The target is a leucine-rich repeat-containing N-terminal plant-type domain-containing protein from Pentapetalae.

Target sequence: MPLNWSSPDCCHWEGVACGPNSRVTSLELPVRGLRGSISPSLGNLTYLSHLNLTRNWLSGNLPDVLLSRFTHLGILSSNKLFNERPLSLPLPFSIQVVDLSSNLFTQMIQTSFLKMASALVIFNVSYNFFSGPLHHLSAPVPHS

Starting nanobody, numbered sequentially along the chain: EVQLVESGGGLVQAGGSLRLSCVASGINAGLKMAAWYRQPPGNERDWVATIYEDIKRYADSVKGRFTVSRDNAKNTLYLQMNSLEPEDTATYYCWDRKHPIWGQGTLVTVSS

A model of the two together, with the target as the first chain:
Amino acid sequence: MPLNWSSPDCCHWEGVACGPNSRVTSLELPVRGLRGSISPSLGNLTYLSHLNLTRNWLSGNLPDVLLSRFTHLGILSSNKLFNERPLSLPLPFSIQVVDLSSNLFTQMIQTSFLKMASALVIFNVSYNFFSGPLHHLSAPVPHS
Amino acid sequence: EVQLVESGGGLVQAGGSLRLSCVASGINAGLKMAAWYRQPPGNERDWVATIYEDIKRYADSVKGRFTVSRDNAKNTLYLQMNSLEPEDTATYYCWDRKHPIWGQGTLVTVSS
């Protein structure tokens, strides 16, 4: 992710949506051939609520600060992302959709990750290399 | 029917080496997205190494000592383990992401 998302002019970029205060609220960049790592600076988008980067070639460690931006929807499926530490930072209470499937994640998902996520409808972590109990390596956990 | 058979484990002294093999059967294009795990006695199964196309990644505890590799013609995944330590004692398993099944594993015991 080489782009600087702090510029006011980014609201006119394809796949970017902004709120009434010209702050980025949504990044929809599926299937864009994006390469490289996700910059932690993406977490500076404090109004971000919807993030979809599915089916790119993103690699590297998933920054902890980005997880705090999963306020409604976070879709990072089908990339080459990994995690150097267990997923332990609690997802925001408001999150409805999390899809991390088909990546290279290896460190376990701790119970704290989901502790606050009472609005979650979709949680998909399948097709990865997670450590821990075998049930965490299987099909997505369904939510009502 | 897809099966994974691990082999090559055994008893070895600290500082020694072993090479583990994992043969996949019933999979025509298997082990391209594969990993080694280990389960120390009385503990959970932990990730050791991943091979994904040309990308290889290792757990911090094994970096520089272990090497994962693949022979596509033999549908076989390898783990070369050098400079073994007693903390490496575990049952070792291979795993294929596309066909998520577990084999019986192969026991590695490292004596001090």

Every structure and outcome here is a computed prediction, and none has been measured.

Does mutating the binder's tyrosine 52 to lysine and arginine 57 to glutamine, both in CDR2, compromise predicted binding? Yes, it does. Tyr52 rests against the target's Lys80 and Leu104, and Arg57 against its Phe82, whereas the variant has no reliable pose. A new positive charge near Lys80 may be unfavourable, but either mutation could be responsible.

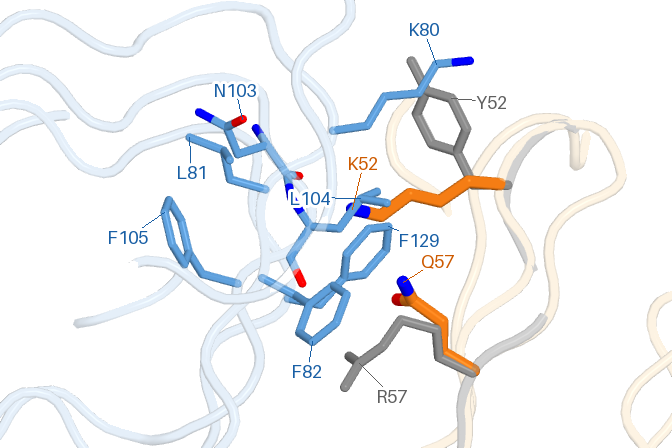
Tyrosine 52 to lysine and arginine 57 to glutamine, overlaid on the earlier pose near target Lys80, Phe82 and Leu104, with old side chains gray, new ones orange and target residues blue. Only one of the repeated predictions is pictured each time, with dashes for its possible hydrogen bonds; the text counts only contacts that most of the models share.

What happens to predicted binding if we mutate alanine 34 and alanine 35, in CDR1, to leucine? It gets weaker. Ala35 sits against the target's Phe129, which Ala34 only grazes. The variant cannot be placed with confidence, perhaps because two leucines need more room than is available.

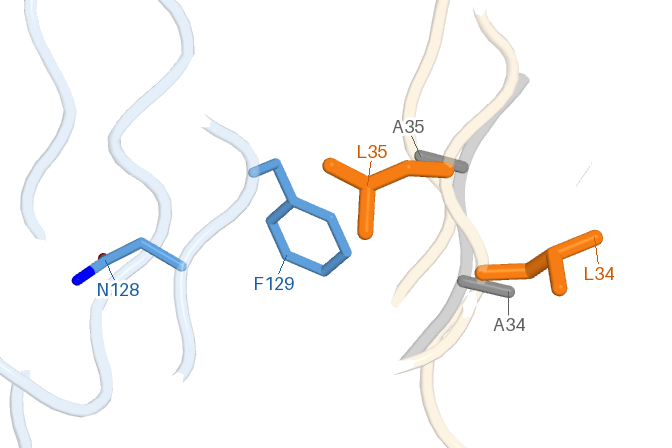
Alanines 34 and 35 to leucine, overlaid on the earlier pose beside target Asn128 and Phe129.

Is the nanobody predicted to bind better with tyrosine 52 to alanine alone? Yes, and this variant becomes the current lead. Alanine gives up the contact with the target's Lys80 but keeps the one with Leu104. A small nonpolar group seems sufficient here, and removing the ring may let CDR2 settle more comfortably.

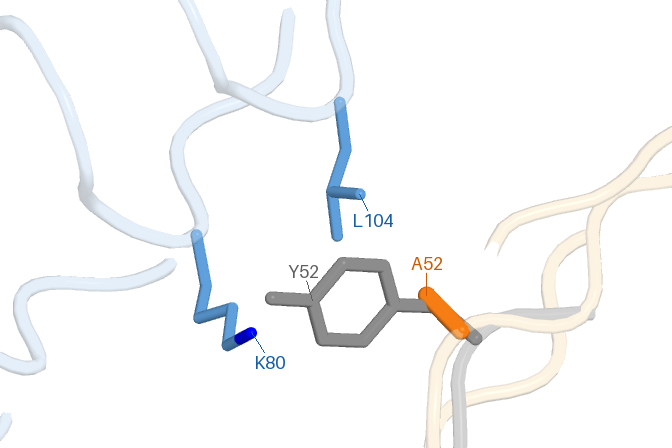
Tyrosine 52 to alanine, with target Lys80 and Leu104.

How does alanine 52 to serine affect the modelled bound state? It destabilises it relative to the current lead. Serine still touches the target's Leu104, so the contacts alone do not explain the loss. Its hydroxyl plausibly suits that greasy neighbour less well than a plain methyl.

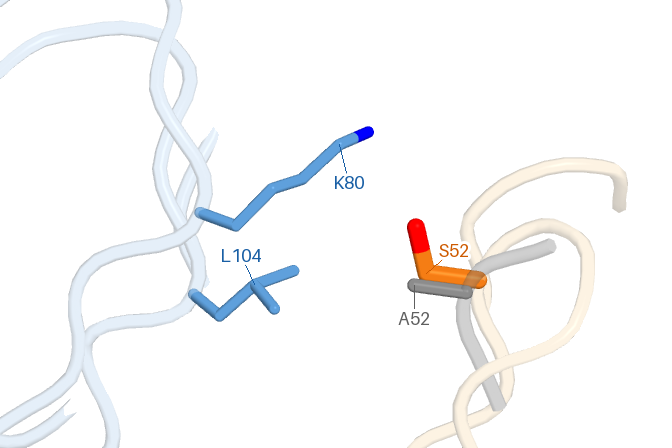
Alanine 52 to serine, with target Lys80 and Leu104.

Does alanine 34 to isoleucine, together with arginine 57 to phenylalanine, compromise predicted binding? Yes, so the current lead stands. Phe57 extends its contacts from the target's Phe82 to Leu104 and Thr106, and the binder's Asp46 and Arg97 gain hydrogen bonds to the target backbone. However, Ile34 makes no steady contact, and the binder's Ile55 loses Leu104. Added contacts evidently need not mean a better fit.

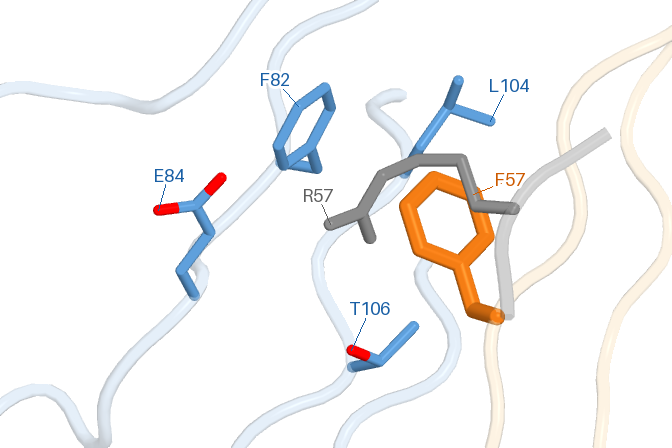
Arginine 57 to phenylalanine, with target Phe82, Leu104 and Thr106.

What happens if we mutate glutamate 53 to asparagine and arginine 57 to tyrosine in CDR2? Predicted binding gets much weaker. In the current lead, Glu53 forms a salt bridge with the target's Lys80, which neutral asparagine cannot reproduce. That loss is a plausible cause, though Arg57's contact with Phe82 is also at stake and no dependable pose emerges.

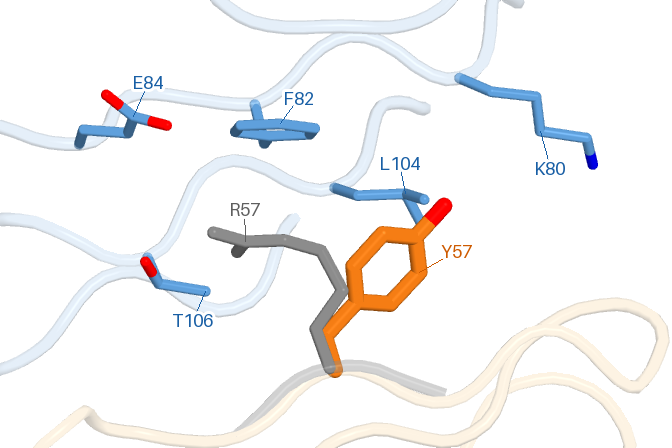
Arginine 57 to tyrosine, overlaid on the earlier pose near target Lys80, Phe82 and Thr106.

Is binding expected to be better with alanine 52 to valine and arginine 57 to tyrosine? No, it is far worse, and the binder's placement becomes uncertain. Branched valine may fit poorly against the target's Leu104. Yet both variants carrying Tyr57 fare badly, which also casts suspicion on that ring near the target's Phe82.

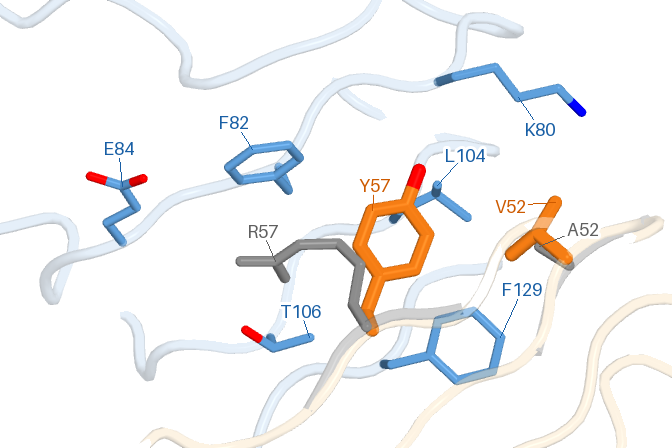
Alanine 52 to valine and arginine 57 to tyrosine, overlaid on the earlier pose near target Phe82 and Leu104.

How would you characterise the impact of alanine 35 to tyrosine on the bound state? It is predicted to be strongly destabilised, with no convincing pose. This lone mutation replaces a methyl lying against the target's Phe129 with a large ring, which probably claims the space Phe129 needs.

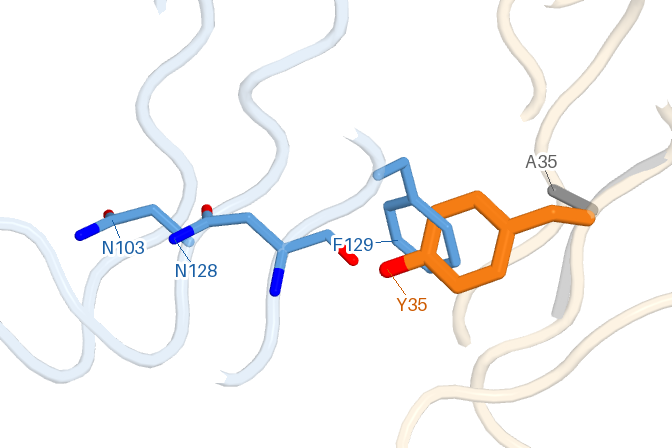
Alanine 35 to tyrosine, overlaid on the earlier pose beside target Asn128 and Phe129.

Does arginine 97 to glycine, in CDR3, compromise predicted binding? Yes, severely. Arg97 lies along the target's Ser102, Tyr127 and Phe129 and hydrogen bonds to the backbone of Asn103. Glycine only skims Tyr127, Asn128 and Phe129. The binder's Lys98 moves against Tyr127, but apparently cannot replace arginine's reach and hydrogen bonding.

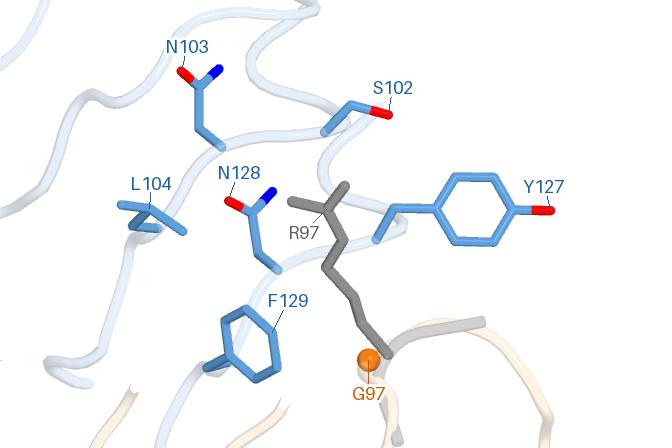
Arginine 97 to glycine, with target Ser102, Asn103, Tyr127 and Phe129.

What happens if we go with alanine 35 to lysine? Predicted binding falls sharply, and the pose is unresolved. Lysine brings both length and charge to the snug spot beside the target's Phe129. Since tyrosine also does poorly here, size is the likeliest shared problem.

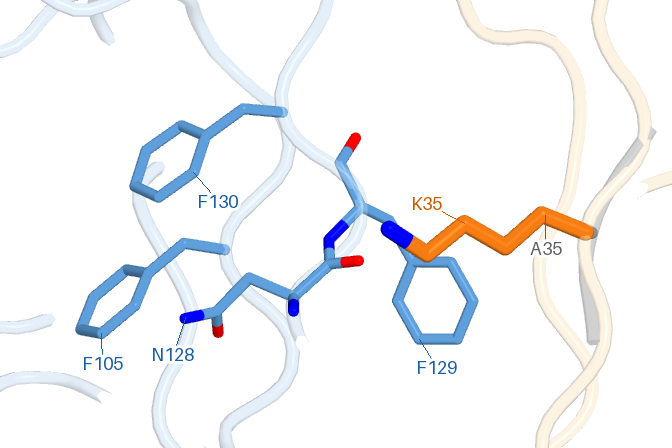
Alanine 35 to lysine, overlaid on the earlier pose near target Phe129 and Phe130.

Is the nanobody predicted to bind better with methionine 33 to valine in CDR1 and arginine 97 to lysine? No, much worse, with no trustworthy pose. Met33 only brushes the target's Lys80 and Phe129, so suspicion falls mainly on position 97. Lysine keeps the charge but lacks arginine's flat guanidinium group, which may matter for contacting the target's Tyr127 and Asn103.

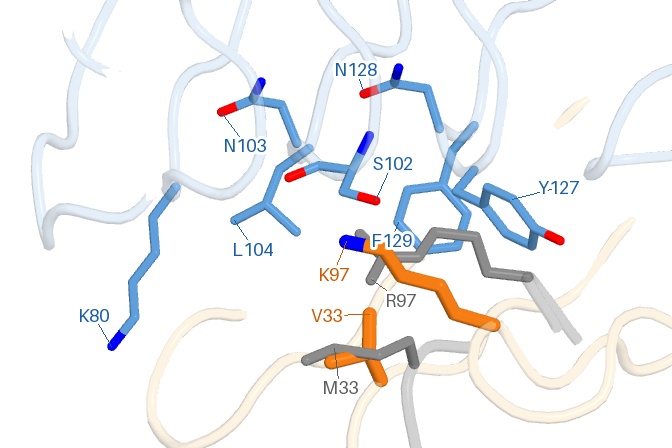
Methionine 33 to valine and arginine 97 to lysine, with target Lys80, Asn103, Tyr127 and Phe129.

How do tryptophan 95 to serine and lysine 98 to glutamate, both in CDR3, affect the modelled bound state? They stabilise it, and both carry forward in the current lead. Ser95 has only slight contact with the target's Phe129, where tryptophan pressed against it, while residue 98 stays at the fringe of Tyr127. These contacts do not explain the gain, which could come from relieved crowding or from the charge reversal.

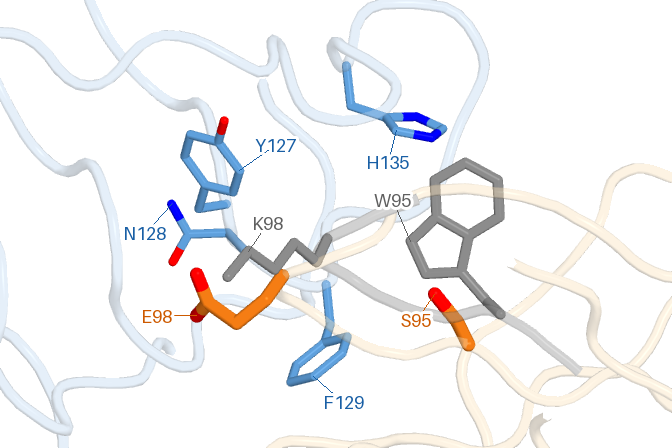
Tryptophan 95 to serine and lysine 98 to glutamate, with target Tyr127 and Phe129.

Does glutamate 53 to threonine, with proline 100 to leucine in CDR3, compromise predicted binding? Yes, greatly. Thr53 hardly reaches the target's Lys80, and the salt bridge is gone. Neither residue at position 100 touches the target steadily, so the lost charge pair is the more direct explanation, although removing proline could also reshape CDR3.

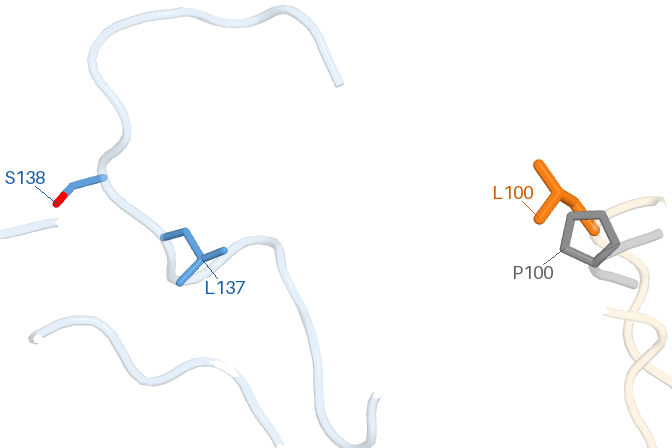
Proline 100 to leucine, with target Leu137 and Ser138.

What happens to predicted binding with alanine 35 to isoleucine and proline 100 to leucine? It gets far weaker, and the binder finds no clear pose. Isoleucine is another bulky replacement beside the target's Phe129, consistent with crowding. Leu100 appears in the previous variant too, so it may share the blame.

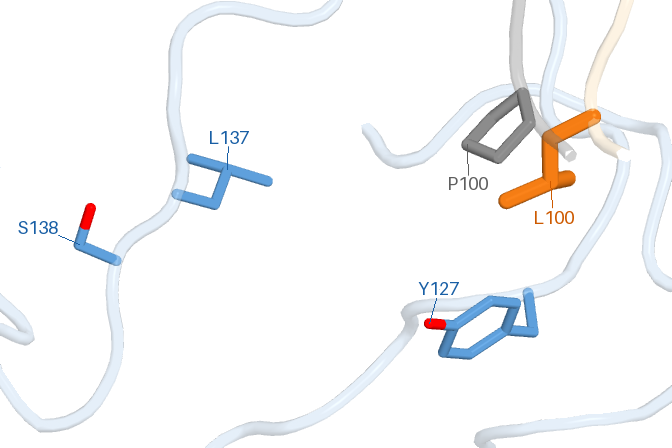
Proline 100 to leucine, with target Tyr127, Leu137 and Ser138.

Is binding expected to be better with aspartate 96 to methionine and arginine 97 to serine in CDR3? No, it is far worse, and the pose is indeterminate. Asp96 is marginal to the target's Phe129, but Arg97 in the current lead hydrogen bonds to the backbones of Ser102 and Asn103 and lies along Tyr127 to Phe129. Serine is probably too short to span these loops.

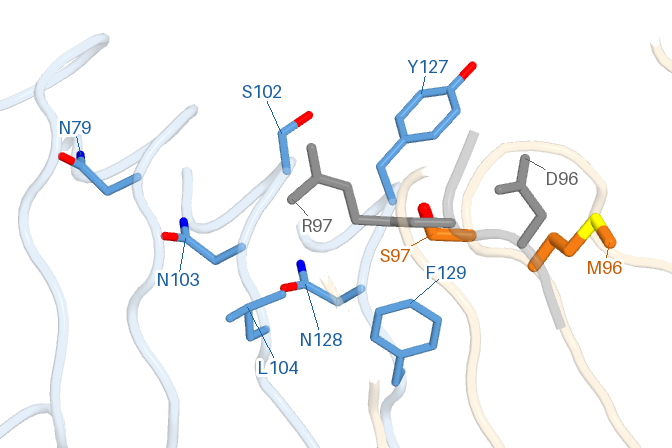
Aspartate 96 to methionine and arginine 97 to serine, with target Ser102, Asn103, Tyr127 and Phe129.

What is the impact of alanine 52 to aspartate and arginine 97 to histidine on the bound state? It is predicted to be heavily destabilised. Asp52 trades contact with the target's Leu104 for a salt bridge to Lys80, which the binder's Ile55 no longer touches. His97 keeps many of arginine's partners and hydrogen bonds to the target backbone at Asn103 and Tyr127. The contacts hardly account for so large a drop, though burying an acid or losing arginine's charge might.

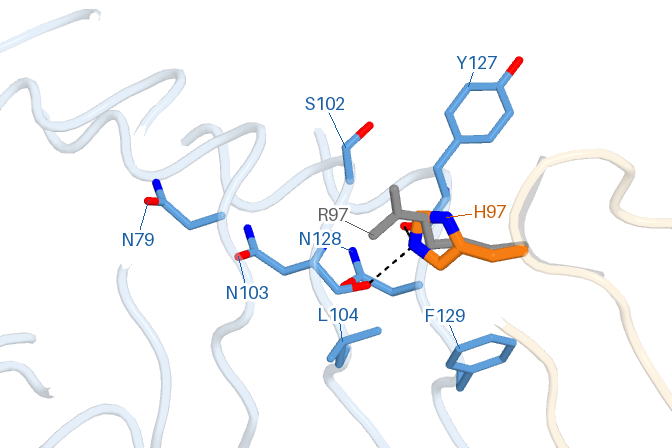
Arginine 97 to histidine, with target Ser102, Asn103, Tyr127 and Phe129.

Does methionine 33 to phenylalanine, with serine 95 to phenylalanine, compromise predicted binding? No, it improves it, and the variant becomes the current lead. Phe95 restores close contact with the target's Phe129, and the binder's framework Tyr37 regains a backbone hydrogen bond to Phe130, present in the starting design. Phe33 only grazes the target's Leu104 and Phe129. A ring smaller than tryptophan may fit well at 95, but neither mutation is tested alone.

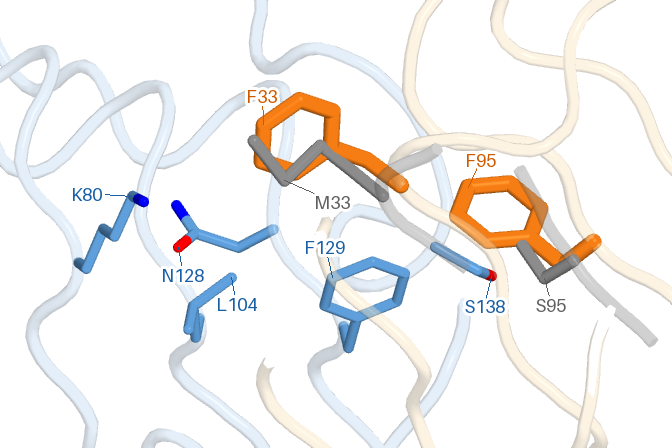
Methionine 33 and serine 95 to phenylalanine, with target Leu104 and Phe129.

This variant is the best overall, with a confidently modelled interface and far better predicted binding than the start. It carries methionine 33 to phenylalanine, tyrosine 52 to alanine, tryptophan 95 to phenylalanine and lysine 98 to glutamate.

Final sequence: EVQLVESGGGLVQAGGSLRLSCVASGINAGLKFAAWYRQPPGNERDWVATIAEDIKRYADSVKGRFTVSRDNAKNTLYLQMNSLEPEDTATYYCFDREHPIWGQGTLVTVSS

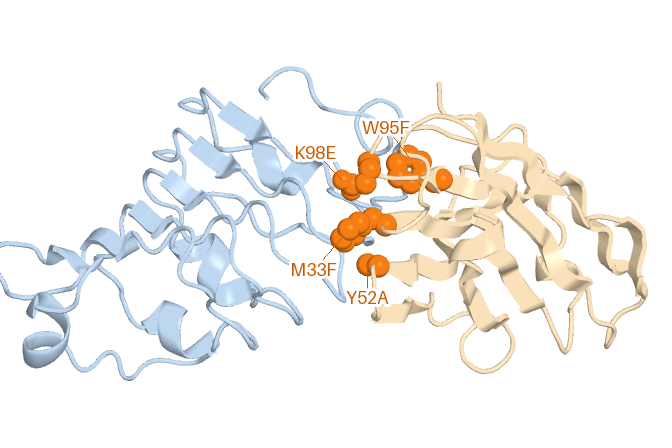
The final complex, with the target pale blue, the binder pale orange and side chains that differ from the start as orange spheres.

The predictions favor a binder that cradles the target's Phe129 with Ala35, Tyr37, Thr50 and Phe95. Position 35 should stay tiny, while Tyr37 supplies hydrogen bonds to the target backbone at Phe129 and Phe130. Position 97 is best left as arginine, reaching from the target's Ser102 and Asn103 across to Tyr127 and Phe129.

In CDR2, the predictions favor small, nonpolar Ala52 against the target's Leu104, acidic Glu53 paired with Lys80, Ile55 touching both, and Arg57 against Phe82. The framework's Trp47 covers the target's Thr106. Phe33 and Glu98 are peripheral, and their individual value is unknown. The clearest things to avoid are bulk at 35, serine in place of alanine at 52, and stripping away the side chain at 97. Neutralising 53 or replacing Arg57 also looks unfavourable, although that evidence comes only from paired mutations.